# Shaping a minibinder against a flavin reductase-like domain

The target was a flavin reductase-like domain-containing protein from unclassified Chloroflexota, possibly represented here by a single domain: MPVDRDRYRALAGSFPTGVTIVTTLDASGAPRGLTTQSFVGLSTEPPLMIVAIDKSSRTLAIVREHRSFVVNFLKFGAEEVATRFASKSDDKFAGIKWKPSAAANGAPILHECVVAYAECEIVREVEAGDHWILIAGVQGGDVLGGTPLLYYRRTYAAWPDEKPAPTIS

The starting design was a helical minibinder of 87 residues: SEEELEEALKELEEEIESDEEMSKALKELAKEVEAAMKGKSSSESLYAQERVLFRAWRKSPNRRRYMPALRRFFRAAMRFADRLDRR

The two are predicted to dock like this:
């Protein structure tokens, strides 16, 4: 028997993730975006990444129509931005600085909010349960550095400052 | 280089010549690029004009035809804007 919703959320929440904002352009050229933790690196050759987007998201159809998007890997300190892009607000980009991606056909790079970003084009789309999986070719990006924003048990956190313990002792 | 950016700009201007909205947006962006080369503008001002051009492009019925020249120009423009941030 499949787990119930509460058990599923407990299981999924036990896996710490980064936090991303997926951004794109709508048909009028206006910026759109949504926060997700459902990102996975997939392949090195060819370079592919995966994001999973809830079917109820207004942004899903827009990403699928534009065929290009940016994955913005949020930095620690961008919690308010993450919360805003997770909401149903009509003015998510108010007060947010961004530059248009060349490789993602104008999709927003949130250059002041990120440790890195990936400029993506959809290669394949797979419907799965209450989500669509977008498999995307990585056409560009940059690693800016800094402390990433983490998400664990529905709580934001910072990457710890301490060095990892040696693997052999 | 600044030369690479100027060459890409001219190529794009020729490609979109018949598109009034894109040509207007590109002229404004070109003025901002020139000001930035003289130290009289910022990367944020360039990004603002770049957003206007992408908006016009997205609405254009010819957007697919313009895409190669647009991409070449914006790659050069982004490198230029990034250098401004380092100054």
């Amino acid at each position: 028997m499949p787990v119930d919703r509460d058990r599923y959320r407990a299981l999924a929440g036990s896996f710490p993730t980064g936090v991303t904002i997926v951004t794109t352009l709508d048909a009028s050229g206006a910026p759109r975006g949504l926060t997700t933790q459902s990102f996975v690196g997939l392949s090195t050759e060819p370079p592919l990444m995966i994001v999973a987007i809830d079917k109820s998201s207004r942004t899903l159809a827009i990403v699928r129509e534009h065929r290009s998007f940016v994955v913005n890997f949020l930095k620690f300190g961008a919690e308010e931005v993450a919360t805003r892009f997770a909401s149903k607000s009509d003015d998510k980009f108010a007060g947010i600085k961004w530059k248009p991606s060349a490789a993602a056909n104008g999709a927003p790079i949130l250059h002041e909010c990120v440790v890195a970003y990936a400029e993506c084009e959809i290669v394949r789309e797979v419907e799965a349960g209450d989500h669509w999986i977008l498999i995307a070719g990585v056409q560009g990006g940059d690693v800016l550095g800094g402390t990433p924003l983490l998400y664990y048990r529905r709580t934001y956190a910072a990457w710890p400052d301490e060095k990892p313990a040696p693997t052999i002792s | 280089s600044e030369e690479e950016l100027e060459e890409a700009l001219k190529e794009l201007e020729e490609e979109i010549e018949s598109d009034e909205e894109m040509s207007k947006a590109l002229k404004e962006l070109a003025k901002e690029v020139e000001a930035a080369m003289k130290g009289k503008s910022s990367s944020e001002s360039l990004y603002a004009q770049e957003r206007v051009l992408f908006r016009a492009w997205r609405k254009s019925p010819n957007r697919r035809r313009y895409m190669p020249a647009l991409r070449r120009f914006f790659r050069a423009a982004m490198r230029f804007a990034d250098r401004l941030d380092r100054r």

The site on the target had two main parts. One was a stretch of strand and loop running from Lys97 to His111, and the other was a turn spanning Leu25 to Gly29. His66 and Glu121 of the target lay nearby. The binder addressed this surface with its third and fourth helices.

All structures and binding outcomes described here were computed, and none came from experiment. Each mutant was compared with the reference, meaning the best design up to that point, which was initially the starting design.

## The edges of the site and the target's Trp98

The first replacement, M67G, removed a side chain from helix 4 that only grazed the target's Asn105. The mutant ranked far lower, and no reliable bound arrangement emerged. So light a contact hardly explains the loss. Glycine favors helices much less than methionine does, so the cause may have lain in the binder's own structure.

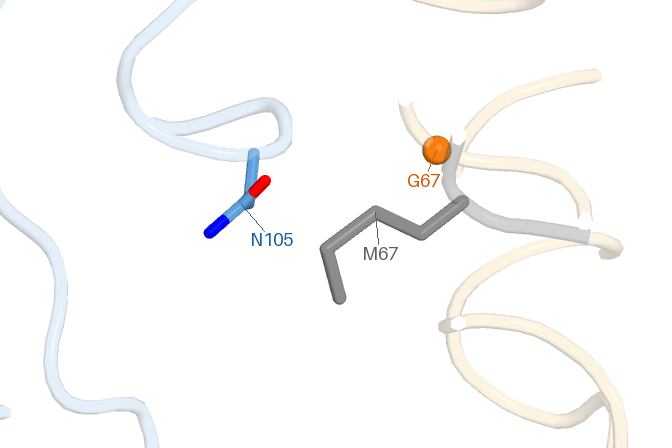
M67G beside the target's Asn105, with the old side chain in gray, the new one in orange and target residues in blue. Each close-up shows one of several predicted models, with close polar atoms joined by dashes; the text goes by what most predictions agree on, which may be fewer bonds.

E44D/R51S shortened two side chains on helix 3. Glu44 had rested against the target's Lys97 and hydrogen-bonded to His111, close to the like charge of Glu112. Arg51 had hydrogen-bonded to the backbone of the target's Trp98 and lain against Trp98 and Pro100. The pair was predicted to impair binding severely, and the binder could not be placed with confidence. The shorter side chains probably fell short of their partners, although the loss could not be assigned to either one.

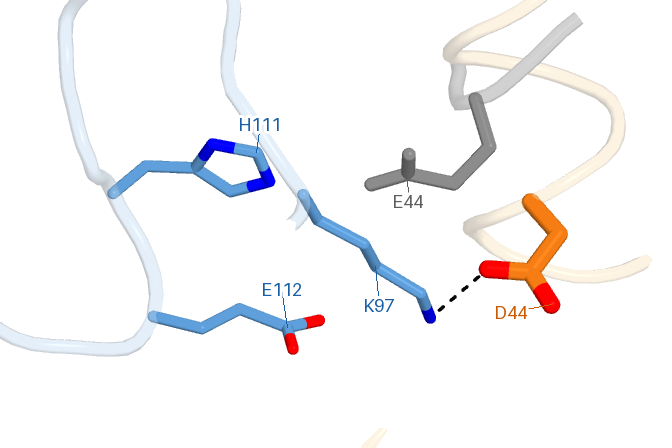
E44D with the target's Lys97, His111 and Glu112.

## Helix 3 at the target's turn and Pro100

R55F put an aromatic ring in place of an arginine that had lain against the target's Gly29. The result was a large predicted loss, with no dependable model of the complex. Arginine is long but can bend toward solvent, whereas a rigid ring may have found no room beside the turn.

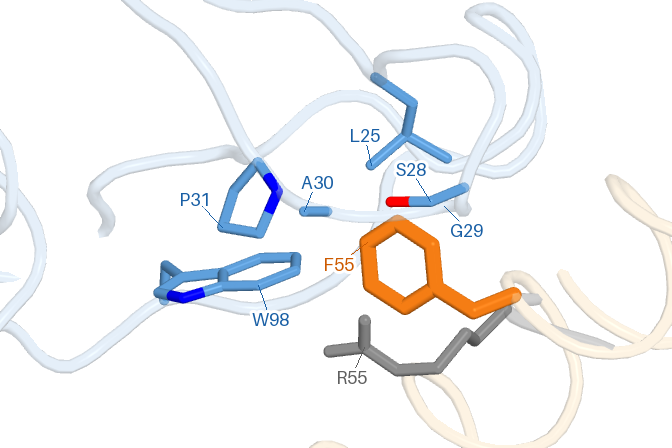
R55F laid onto the earlier design's pose, near the target's Leu25, Ser28, Gly29, Pro31 and Trp98.

R55A/R58I changed the same position together with its neighbor one helical turn away. While Arg55 had touched only Gly29, Arg58 had contacted the target's Asp26, Ala27 and Gly29 and formed hydrogen bonds to the Asp26 backbone and to His66. This mutant ranked higher and became the reference. Ala55 now brushed Ser28 and Gly29, and Ile58 made light contact with Leu25 through Gly29 and with His66. Compact nonpolar groups may have suited the turn better than two long, charged chains, even at the cost of hydrogen bonds. Neither replacement was tested alone, so the credit belonged to the pair.

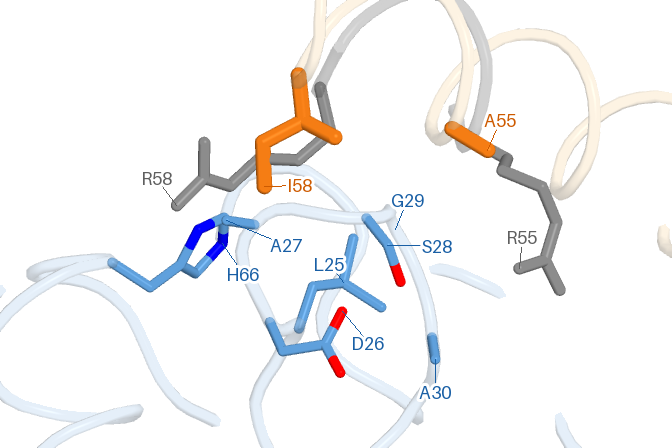
R55A/R58I facing the target's Leu25 to Ala30 and His66.

In F54I, a branched aliphatic side chain replaced a ring on helix 3 that had covered the target's Pro100, Asn105 and Gly106. The ranking was essentially unchanged, and Phe54 was kept. Ile54 retained Pro100 and Gly106 but lost Asn105, while the binder's Ile58 settled against Ala27. Nonpolar bulk apparently sufficed to match phenylalanine here.

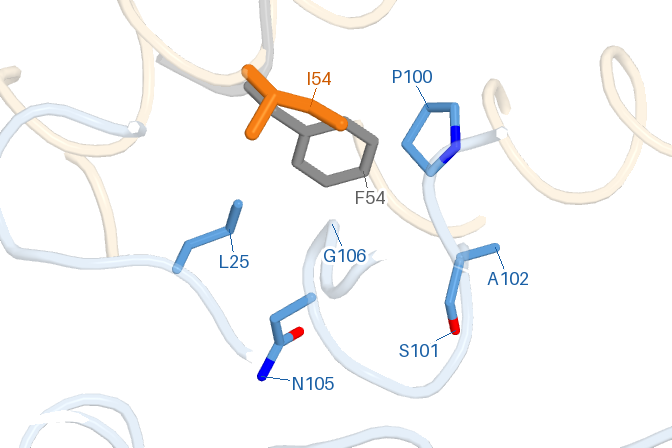
F54I among the target's Leu25, Pro100, Asn105 and Gly106.

K59N/R71H removed a positive charge from each of the two helices. Lys59 had leaned on the target's Ser28. Arg71 had formed a salt bridge with the target's Glu121 and hydrogen bonds to Asn105 and the Ala103 backbone. By the score, the mutant was far inferior. Asn59 only skimmed Ala27, against which Ile58 again settled. His71 hydrogen-bonded to Asn105 and the Ala102 backbone but made no salt bridge. Histidine is shorter than arginine and mostly uncharged, so the missing ion pair was a plausible cause, though the replacement at 59 may also have contributed.

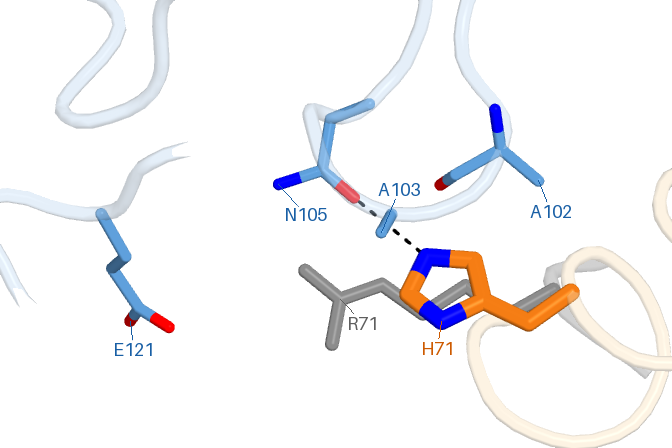
R71H with the target's Ala102, Ala103, Asn105 and Glu121.

A55L enlarged the small side chain that had brushed the target's Ser28 and Gly29. It was predicted to impair binding greatly, and Ala55 stayed. Leucine made only the same faint contacts. Elsewhere, Ile58 gained contact with Ala27, but Lys59 left Ser28 and Arg71 lost its bond to the Ala103 backbone. Together with R55F, this suggested that a bulky hydrophobic group at 55 disturbed the seating of the binder.

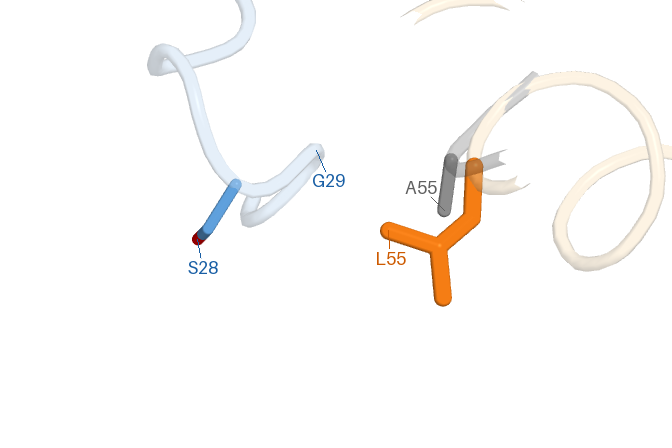
A55L opposite the target's Ser28 and Gly29.

F54E introduced a carboxylate where the ring had covered the target's Pro100, Asn105 and Gly106. The mutant ranked far below the reference and yielded no trustworthy complex. Since isoleucine had been tolerated, loss of the ring alone was an unlikely explanation. More probably, burying a charge against proline and glycine cost hydration that nothing repaid.

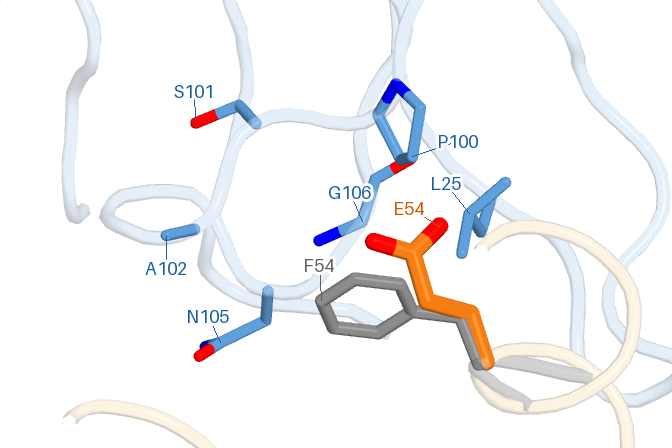
F54E laid onto the earlier design's pose, near the target's Leu25, Pro100, Asn105 and Gly106.

W57S/K59Q altered two further residues of helix 3, which had rested on the target's Asn105 and Ser28, respectively. A predicted loss followed, clear but not severe. Ser57 made no lasting contact with the target, and Gln59 just reached Ala27 and Ser28. Ile58 gained contact with Ala27, while Arg71 lost its bond to the Ala103 backbone. Uncovering Asn105 may have mattered, but the two replacements could not be separated.

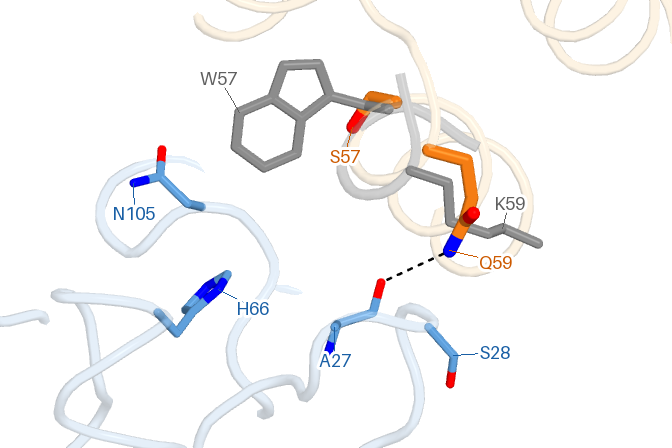
W57S/K59Q with the target's Ala27, Ser28, His66 and Asn105.

R51L changed, on its own, the arginine that had hydrogen-bonded to the target's Trp98 backbone and lain along Trp98 and Pro100. This mutant was much inferior by the score, and its placement on the target was uncertain. Leucine offers a nonpolar surface but has neither the reach of arginine nor a side-chain hydrogen-bond donor. Serine, tried earlier in a pair, also lacks that reach, so both results fitted a need for a long donor at 51.

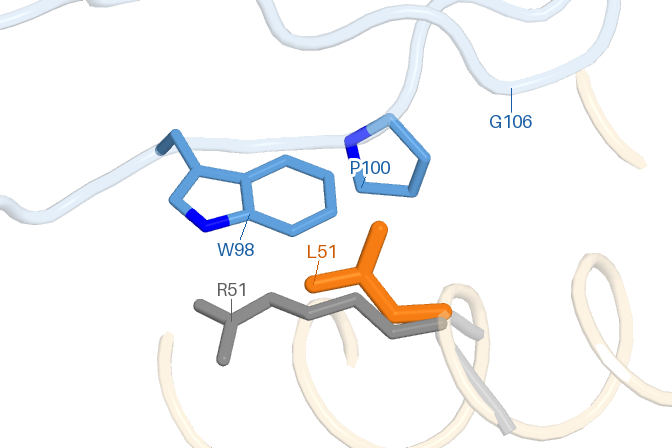
R51L laid onto the earlier design's pose, beside the target's Trp98, Pro100 and Gly106.

## The two helices around the target's Ser101 and Ala102

I58M/F74Y combined a replacement on helix 3 with one on helix 4. Ile58 had lightly touched the target's turn and His66, and Phe74 had rested on the target's Ala102. The mutant ranked far lower. Yet Met58 sat firmly against Leu25, Ala27, Gly29 and His66, and Tyr74 contacted Pro100, Ser101 and Ala102 while hydrogen-bonding to the Pro100 backbone. These fuller contacts did not explain the outcome, and neither replacement could be singled out.

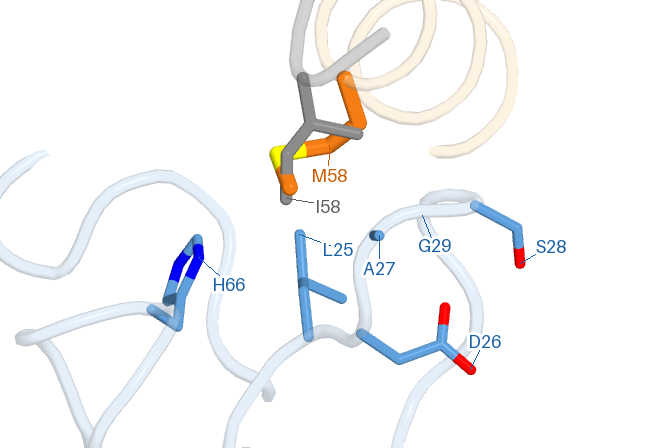
I58M against the target's Leu25 to Gly29 and His66.

M78W placed a large ring system on helix 4, where methionine had touched the target's Ala102. The replacement was predicted to impair binding and was not retained. Trp78 spread across the target's Lys99, Pro100, Ser101 and Ile109, and Arg71 gained a bond to the Ala102 backbone. However, the binder's Asp82 lost its salt bridge with Lys99, and Lys59 lost contact with Ser28. The new packing seemed to have come at the expense of more useful interactions.

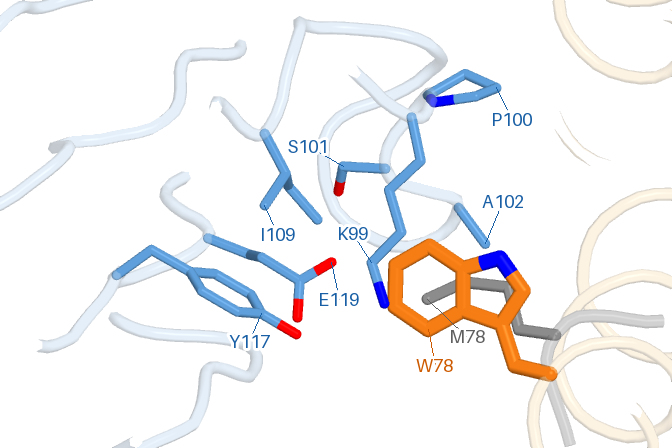
M78W near the target's Lys99 to Ala102, Ile109, Tyr117 and Glu119.

F74W enlarged the ring that had rested on the target's Ala102. The predicted loss was large, and no bound position could be assigned with confidence. The indole may have been too big for the space beside this loop. Crowding would also fit the earlier mutant containing Tyr74, although that one carried a second replacement.

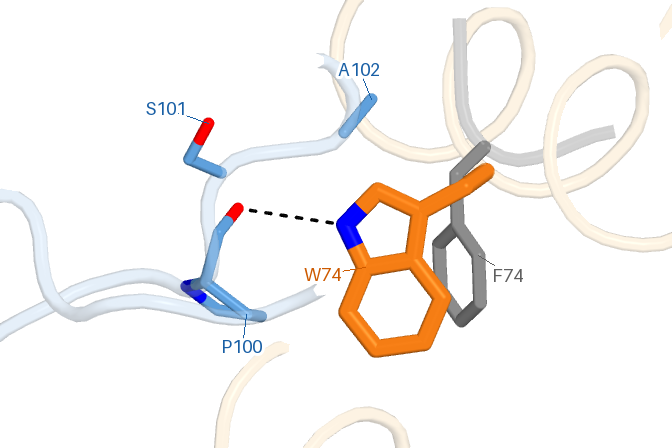
F74W beside the target's Pro100, Ser101 and Ala102.

F54Y added a hydroxyl to the ring lying over the target's Pro100, Asn105 and Gly106. It brought a large predicted gain, and the mutant became the reference. Tyr54 kept all three contacts and added a hydrogen bond to the target's Ser101 backbone. Elsewhere, Ile58 settled against Ala27, Glu44 no longer lay close to the like charge of Glu112, and Arg71 lost its bond to the Ala103 backbone.

The shift of Ile58 had also appeared in lower-ranking mutants, so the new hydrogen bond was the likelier cause. Tyrosine preserved the nonpolar cover that phenylalanine and isoleucine had supplied and glutamate could not, while bringing an uncharged polar group to the target's backbone.

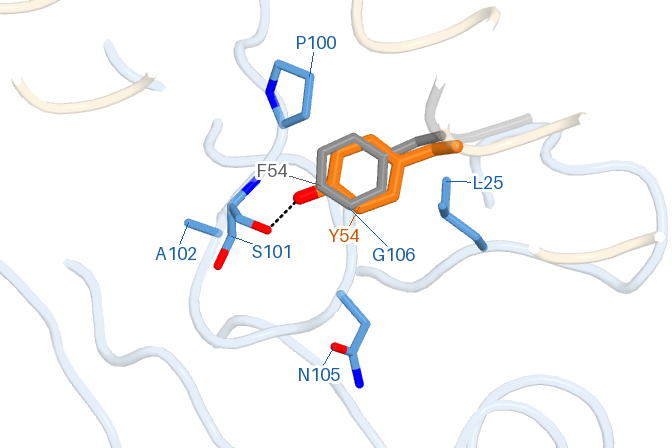
F54Y with the target's Pro100, Ser101, Ala102, Asn105 and Gly106.

## The polar rim and the flank of helix 3

R71K exchanged one basic residue for another. In the current reference, Arg71 had hydrogen-bonded to the target's Asn105 and paired with Glu121. The mutant ranked about level, and arginine was kept. Lys71 preserved the salt bridge but not the hydrogen bond. Histidine had done the reverse in the much lower-ranking K59N/R71H, which suggested that charge mattered more here than the bond to Asn105.

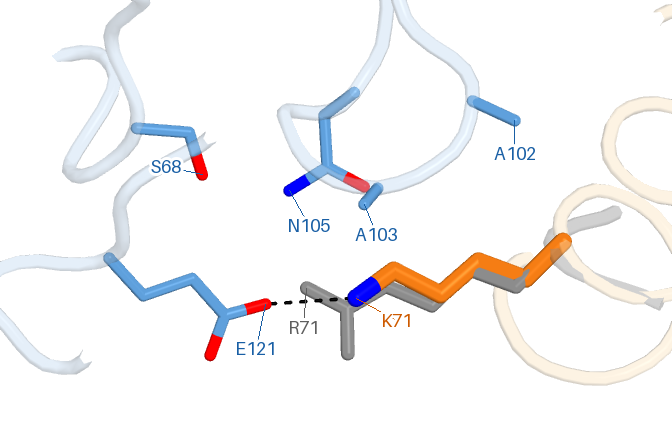
R71K near the target's Ser68, Ala103, Asn105 and Glu121.

A48G removed a methyl group on helix 3 that had made no persistent contact with the target. No appreciable change in binding was predicted, and the reference stood. Gly48 likewise made no steady contact. Unlike position 67, this position apparently tolerated the flexibility of glycine.

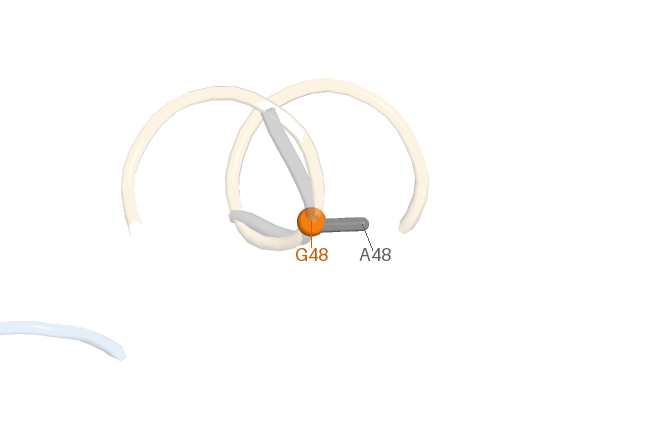
A48G, with no target residue close enough to be drawn.

## What the target favors in a binder

The best design carried F54Y/R55A/R58I. It ranked far higher than the starting design, and its interface was predicted with confidence.

Its sequence was: SEEELEEALKELEEEIESDEEMSKALKELAKEVEAAMKGKSSSESLYAQERVLYAAWIKSPNRRRYMPALRRFFRAAMRFADRLDRR

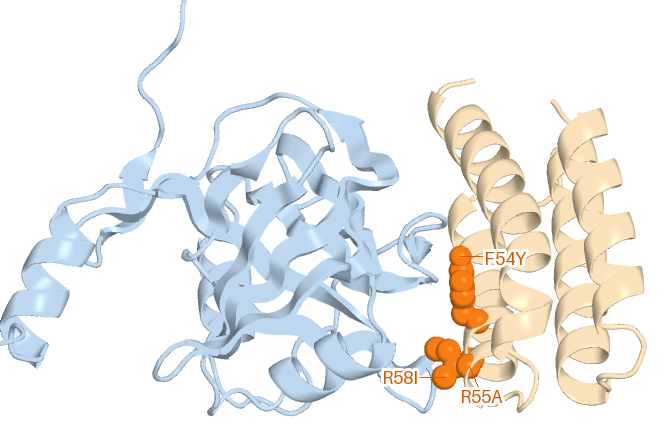
The final complex, with the target in pale blue, the binder in pale orange and the side chains that differ from the start as orange spheres.

The predictions favored a binder that covered the target's Pro100 region and hydrogen-bonded to the backbone on either side of it. Tyrosine at binder position 54 supplied the cover and the bond to Ser101, while arginine at 51 reached Trp98. At the target's Leu25 to Gly29 turn, they favored compact nonpolar side chains, with Ala55 and Ile58 supported as a pair.

Along helix 4, the preferred residues were Phe74 and Met78 against the target's Ala102, and a long positive side chain, arginine or lysine, at 71 opposite Glu121. The binder's Asp82, never varied, paired with the target's Lys99. Glu44, Trp57 and Lys59 also lined the interface, but were changed only in pairs, so their individual worth remained uncertain.

The predictions disfavored a negative charge at 54, bulky hydrophobic groups at 55, leucine at 51, glycine at 67 and tryptophan at 74 or 78. Extra contact alone did not ensure a higher rank. The best single replacement kept the existing packing and added a well-placed hydrogen bond.